# Antibody replacements against a bacterial ASCH domain-containing protein

The target is a bacterial ASCH domain-containing protein, possibly just one domain of it, and the binder is an antibody Fv.

Target sequence: MAIISFAKTLKEYKAGIKFCTRRDWAYRQFKMWRQFWFDGKITHDAYDKSPRNGGIKIGEFELTCKPYREYLWEMPLSDLKLEGGMCNTFPEFCELIGKKPHEIVTVIRFNPLPEVKP

Starting design: VH: QVQLQESGGGLVNLGGSMTLSCVASGFTSDDAVESWVRQTPEKTLELVAAIISDLGVTYYPDTLKGRVTISRDNAKKTLYLQMSSLNFEDTALYYCARSQNRKTPMHYWGQGTTVTVSS VL: DIELTQSPPSLPVSLGDQVSISCRSSQSLLVPGIPVRLHWYLQKPGQSPKLVIYKVSNRASGVPDRFSGSGSGTDFTLKISRVAAEDLGLYFCSQSPGLLLTFGSGTKLEIK

Predicted complex (target, then binder):
Amino acid sequence: MAIISFAKTLKEYKAGIKFCTRRDWAYRQFKMWRQFWFDGKITHDAYDKSPRNGGIKIGEFELTCKPYREYLWEMPLSDLKLEGGMCNTFPEFCELIGKKPHEIVTVIRFNPLPEVKP
Amino acid sequence: QVQLQESGGGLVNLGGSMTLSCVASGFTSDDAVESWVRQTPEKTLELVAAIISDLGVTYYPDTLKGRVTISRDNAKKTLYLQMSSLNFEDTALYYCARSQNRKTPMHYWGQGTTVTVSS
Amino acid sequence: DIELTQSPPSLPVSLGDQVSISCRSSQSLLVPGIPVRLHWYLQKPGQSPKLVIYKVSNRASGVPDRFSGSGSGTDFTLKISRVAAEDLGLYFCSQSPGLLLTFGSGTKLEIK
């Protein structure tokens, strides 16, 4: 069981329109998430921010494929929407995540399972 | 089938400018990497410029930055190369090339168009 | 910049020979978690380059199984088990960490 915080895309996660995220993870963290997939551990916790900073669980998410690494420019244009639609262009997305097109990212694809309010 | 056809080569003056065109047909998506690659008289291949049009990403070798521009007109399915401040080392056979997708090598190549720089 | 040095620069052969062409990179092409992007092209006389092998060891569509690729890190090899007349020409290795394509110095495969 692991967590991902959706601080920058909280509204998009809660609305159930975020289906992937790109993270600047070290190779060791990437390998850990790949191992979760191969072990069949696909359901993980979503937080609004880091638990160390008072973040709370806001739901779960379910991996839809194995985590992978790629260069940021290898991103399909349709992923601007699947990331939550908060950016209309690829340069805007690069600026949002603080990365240049030639940098390596870990891609996590998932189905969001946000907690429903009564 | 994807087919690529270059045009715009010929004799150009030292210090001059040129524009090359590459018309593409038969492709089904815009997720490819497109490039201009030149072959010198010594048969050396070198990248001139690359573009991922749908992302708005371009790339140029450091030695060519500032005098080369790659662009694409999606309606005409045409890739362009603009070069300025031409020198004798720019004499080459210029190919356009296209990958199948962002993660694959240049699979499709045109026939090339020759540029000769003279004084 | 990454330089790709091929050896030999010229390789005279008889038809039916087994041959190997070497490509050496000035820096390791290994990026952990991403497949190595080392490719091989054949340019026959008067023709444009054609992809033969991609990502070290994968044959392009329509390429006969007498072609094989191998290697890792800085050293890569293209092998042809039984050279045919249609295999003659100029071979290039290529790599693409990111958008910056680079090409090897070339190896000419020709009849003795």

The target site includes strand residues R69, E70, Y71 and I104, helical residues Y27, W73, E74, L77 and F90, and loop residues M75 and P76.

Antibody residues are marked HC (heavy chain) or LC (light chain) and numbered sequentially along each chain; unmarked residues are the target's. Each variant is compared with the baseline, the best design so far. All structures and outcomes are computed, and none is confirmed by experiment.

## Variant 1

What do HC L55W, HC R102M and LC L99Y do?

Prediction: The combination is computed to be strongly unfavorable. In CDR-H3, methionine lacks arginine's hydrogen bonds to the W73 and M75 backbone. The new aromatic rings in CDR-H2 and CDR-L3 also lose the leucines' contact with W73. Either loss could contribute.

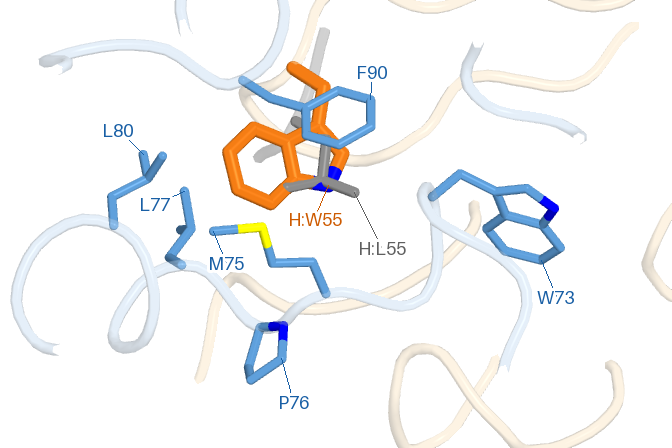
HC L55W is shown near W73, L77 and F90, with the old side chain gray, the new orange and target residues blue. Each close-up shows one of several predicted models, with close polar atoms joined by dashes; a bond that most other predictions lack is treated as absent in the text.

## Variant 2

How do HC V57W, HC R102I and LC R37I fare?

Prediction: They are computed to be highly unfavorable. The antibody cannot be placed reliably, so its new contacts are unknown. Isoleucine can reproduce neither the side-chain hydrogen bonds of HC R102 nor the salt bridge from LC R37 to E74, and tryptophan may crowd F90 where valine fits.

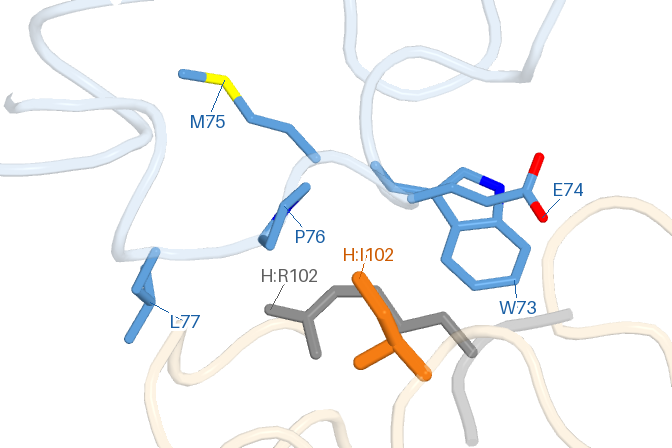
HC R102I is shown with W73, E74 and M75.

## Variant 3

What follows from HC D31E in CDR-H1 and LC P35D in CDR-L1?

Prediction: The pair is computed to be favorable and enters the baseline. The longer glutamate just reaches P76 and L77, while LC position 35 still has no stable contact. HC R102 stops packing against M75. These small shifts do not explain the gain.

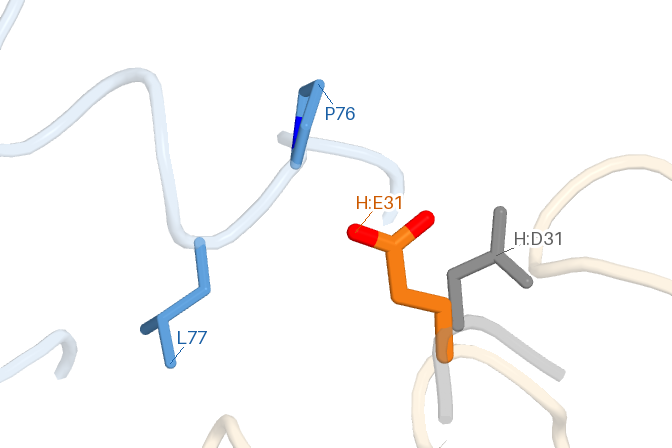
HC D31E appears with P76 and L77.

## Variant 4

What about HC Q100R in CDR-H3 with LC P97Q in CDR-L3?

Prediction: The effect is computed to be neutral, so the baseline stays. Glutamine exchanges proline's packing against Y71 for a hydrogen bond, perhaps an even trade. Neither residue at HC position 100 engages the target consistently.

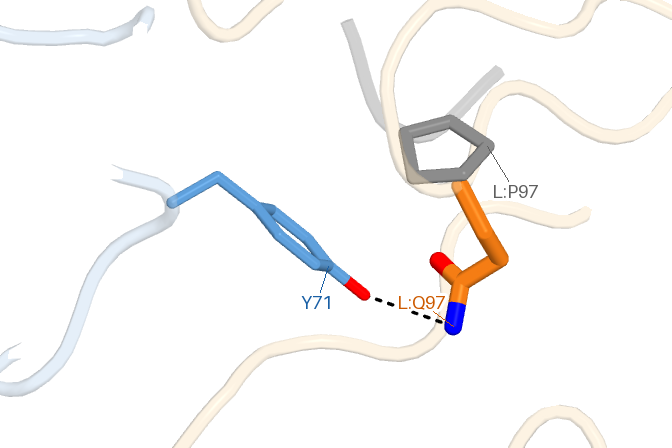
LC P97Q is drawn with Y71.

## Variant 5

How does the design respond to LC G33W and LC L99E?

Prediction: This variant is computed to be strongly unfavorable. Where glycine only grazes the target, the CDR-L1 tryptophan lies against Y27, F30, K31, R34 and R69. However, LC E99 meets H102 instead of W73, and LC P97 leaves Y71. The added surface apparently does not compensate for the lost nonpolar packing.

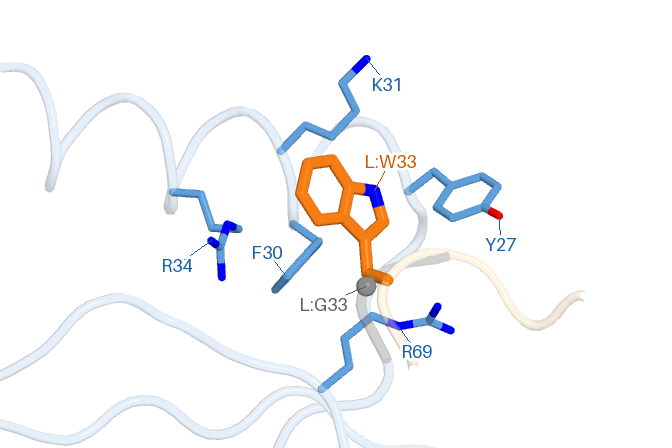
LC G33W is shown with Y27, F30, K31, R34 and R69.

## Variant 6

What happens with HC L55N, LC V31E and LC I34Q?

Prediction: Together they are computed to be very unfavorable, and no reliable arrangement of the complex emerges. In the baseline, HC L55 covers W73 and F90, LC V31 meets I104, and LC I34 lies along R69 to Y71 and I104. Polar side chains probably suit these packing roles poorly.

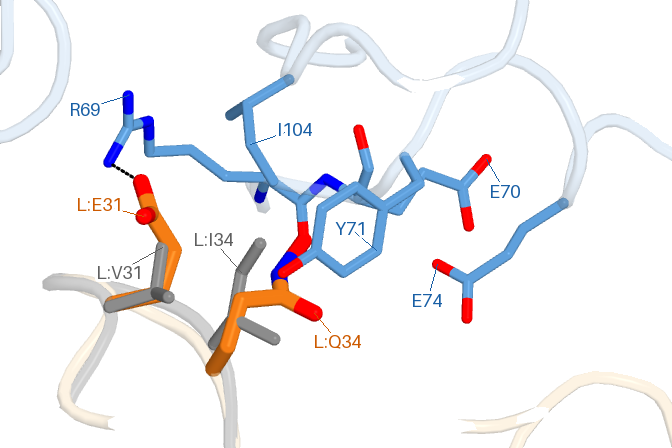
LC I34Q and LC V31E appear with R69, E70, Y71 and I104.

## Variant 7

How do the nonpolar replacements HC L55W, LC V31L and LC L99M compare?

Prediction: The set is computed to be strongly unfavorable. Tryptophan and methionine both retain contact with W73, but in CDR-L1, LC L31 loses I104 and LC I34 loses Y71. This suggests that shape matters as well as hydrophobicity.

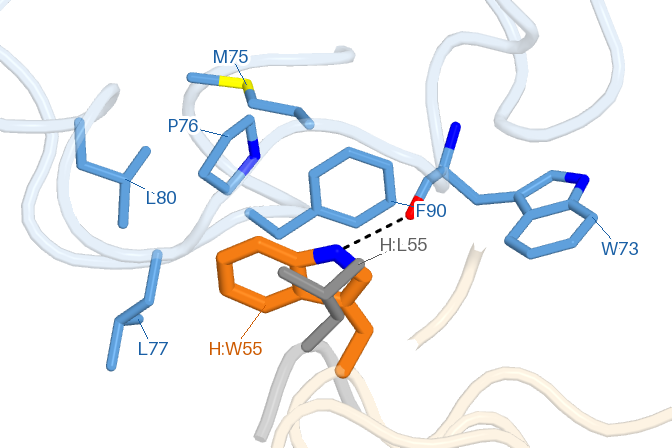
HC L55W is drawn with W73, M75, L77 and F90.

## Variant 8

What is the effect of HC L55V, LC P97G and LC G98D?

Prediction: It is computed to be highly unfavorable. The shorter valine touches L77 and F90 but misses W73, and glycine gives up most of proline's contact with Y71. LC D98 hydrogen bonds to W73 and rests against Y71 and H102, but the losses seem to outweigh this.

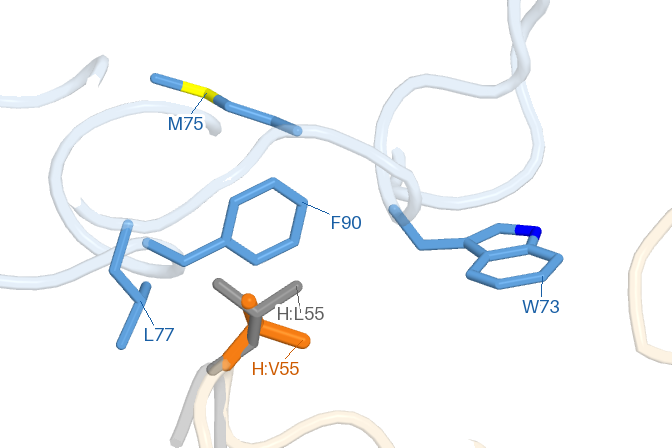
HC L55V is shown with W73, L77 and F90.

## Variant 9

Where do HC H107D, LC P32E and LC P97Q lead?

Prediction: The result is computed to be neutral, and none is kept. LC E32 preserves proline's contact with Y27 and its backbone hydrogen bond to R69, a bond that needs no particular side chain. LC Q97 makes a backbone hydrogen bond with Y71, and HC position 107 remains without a stable contact.

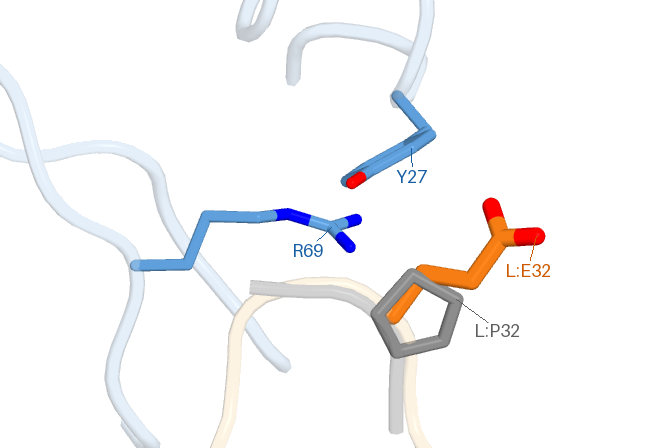
LC P32E appears with Y27 and R69.

## Variant 10

What comes of HC R102G, LC V31T and LC P32T?

Prediction: These replacements are computed to be strongly unfavorable. Glycine removes the side chain that lies against E74 and bonds to the M75 backbone. LC T31 loses I104, although LC T32 picks it up and keeps the R69 bond. HC K103 also leaves E74, so a loosened CDR-H3 is a plausible cause.

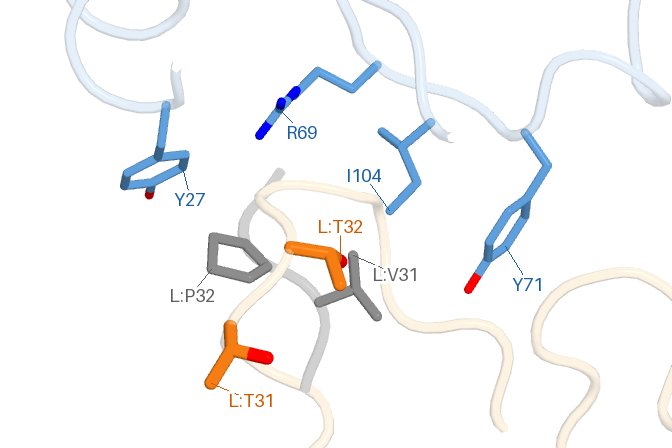
LC P32T and LC V31T are shown with Y27, R69, Y71 and I104.

## Variant 11

How do HC D30N, HC R102K and LC P97R perform?

Prediction: They are computed to be favorable, and all join the baseline. Lysine, long and positive like arginine, keeps the contact with acidic E74 and the bond to the M75 backbone. LC R97 only brushes Y71, HC N30 has no stable contact, and HC E31 settles against P76. The more positive net charge may suit a site containing E70 and E74.

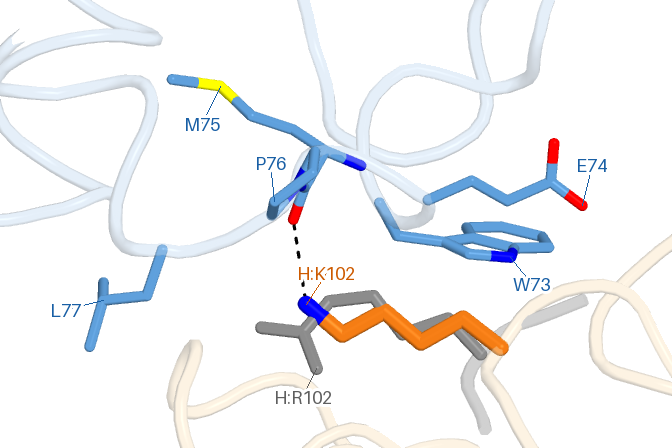
HC R102K is drawn with W73, E74 and M75.

## Variant 12

What if HC E31D, HC K102R and LC R97Q are combined?

Prediction: The variant is computed to be unfavorable. Arginine adds contact with W73, and LC Q97 forms a backbone hydrogen bond with Y71. However, the shorter aspartate loses P76, and HC K103 no longer packs against E70. Those losses, or the reduced positive charge, may be responsible.

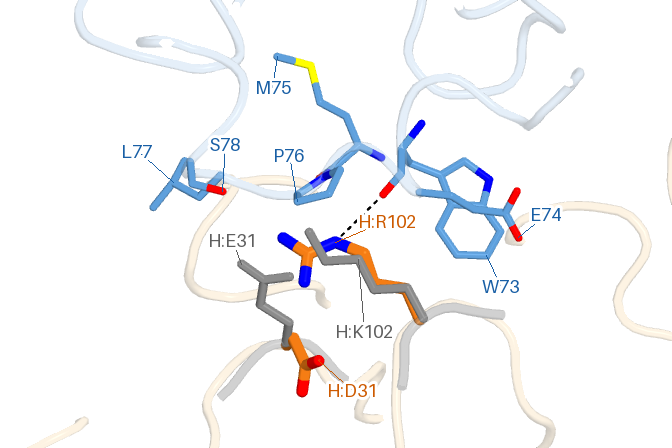
HC K102R and HC E31D appear with W73, E74, M75 and P76.

## Variant 13

What do HC E31H and HC L55E change?

Prediction: The pair is computed to be very unfavorable. Histidine keeps P76 and adds L77. HC E55 loses W73 and puts a charge against nonpolar L77 and F90, which is probably the larger cost.

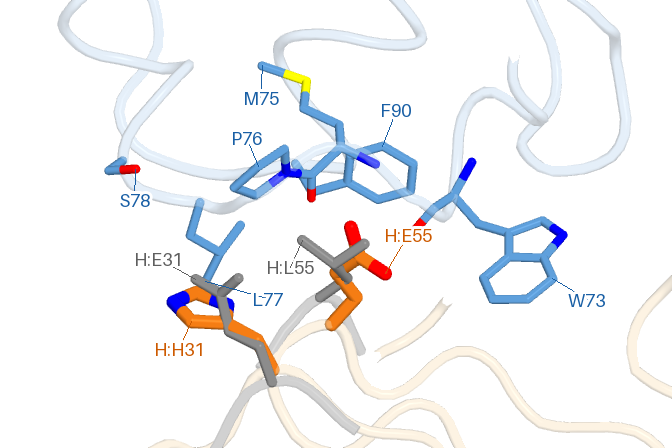
HC L55E and HC E31H are shown with W73, P76, L77 and F90.

## Variant 14

How does a variant with HC I52V, LC G98D and LC L101V fare?

Prediction: It is computed to be favorable and becomes the baseline. In CDR-L3, aspartate packs against Y71 and hydrogen bonds to W73, both of which glycine hardly reaches. Unlike in variant 8, it does so with HC L55 intact. HC V52 keeps W73, HC V33 gains it, and HC D54 bonds to the L77 backbone, while LC V101 has no stable contact. A closer fit around W73 may explain the gain, though no single replacement can be credited.

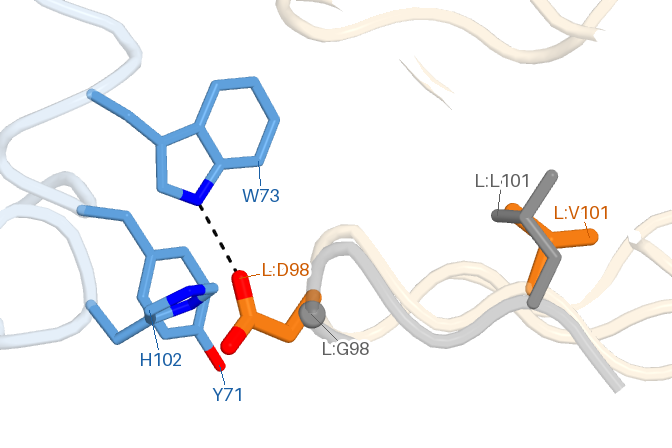
LC G98D and LC L101V are drawn with Y71, W73 and H102.

## Variant 15

What results from HC V57P, HC K102V and LC P32S?

Prediction: The outcome is computed to be strongly unfavorable. Valine still touches E74, but its side chain cannot hydrogen bond to M75. Proline keeps F90 yet may distort CDR-H2, since HC D54 loses its L77 bond and HC L55 loses W73. LC S32 retains the contacts with Y27 and R69.

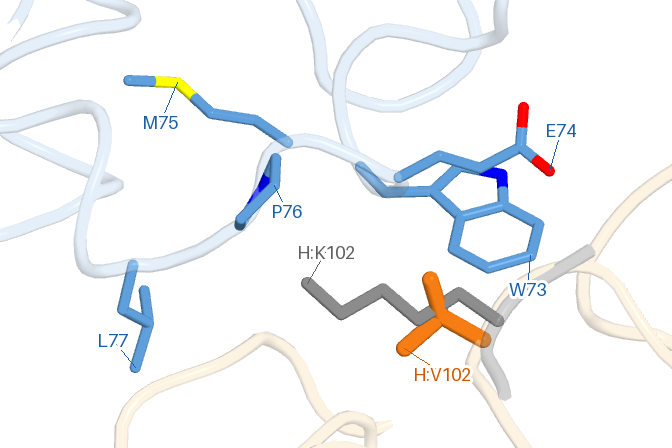
HC K102V appears with W73, E74 and M75.

## What the target wants

Variant 14 is the best design overall, computed to be far more favorable than the start, with a confidently predicted interface. It carries HC D30N, HC D31E, HC I52V, HC R102K, LC P35D, LC P97R, LC G98D and LC L101V.

Final design: VH: QVQLQESGGGLVNLGGSMTLSCVASGFTSNEAVESWVRQTPEKTLELVAAIVSDLGVTYYPDTLKGRVTISRDNAKKTLYLQMSSLNFEDTALYYCARSQNKKTPMHYWGQGTTVTVSS VL: DIELTQSPPSLPVSLGDQVSISCRSSQSLLVPGIDVRLHWYLQKPGQSPKLVIYKVSNRASGVPDRFSGSGSGTDFTLKISRVAAEDLGLYFCSQSRDLLVTFGSGTKLEIK

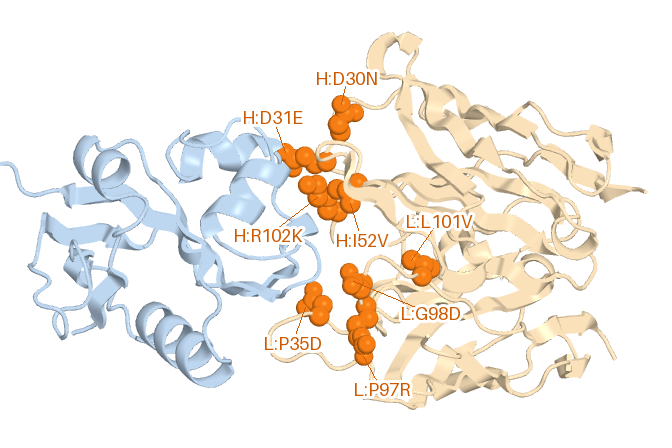
The final complex shows the target in pale blue, the binder in pale orange and the side chains that differ from the start as orange spheres.

Because replacements always come in groups, preferences at single positions are inferences. The predictions favor aliphatic side chains on the nonpolar patch of W73, L77 and F90, supplied by HC V33, HC V52, HC L55, HC V57 and LC L99. LC V31 and LC I34 play the same role at I104.

Around that packing, they favor a long, positive hydrogen bond donor at HC position 102 for E74 and the M75 backbone, with salt bridges from HC K103 to E70 and LC R37 to E74. HC E31 reaching P76 and LC D98 bonding to W73 also belong to the favored design.

The predictions disfavor combinations that make HC L55 polar, smaller or bulkier, put an uncharged residue at HC position 102, or replace LC V31 or LC L99, even when new contacts appear elsewhere.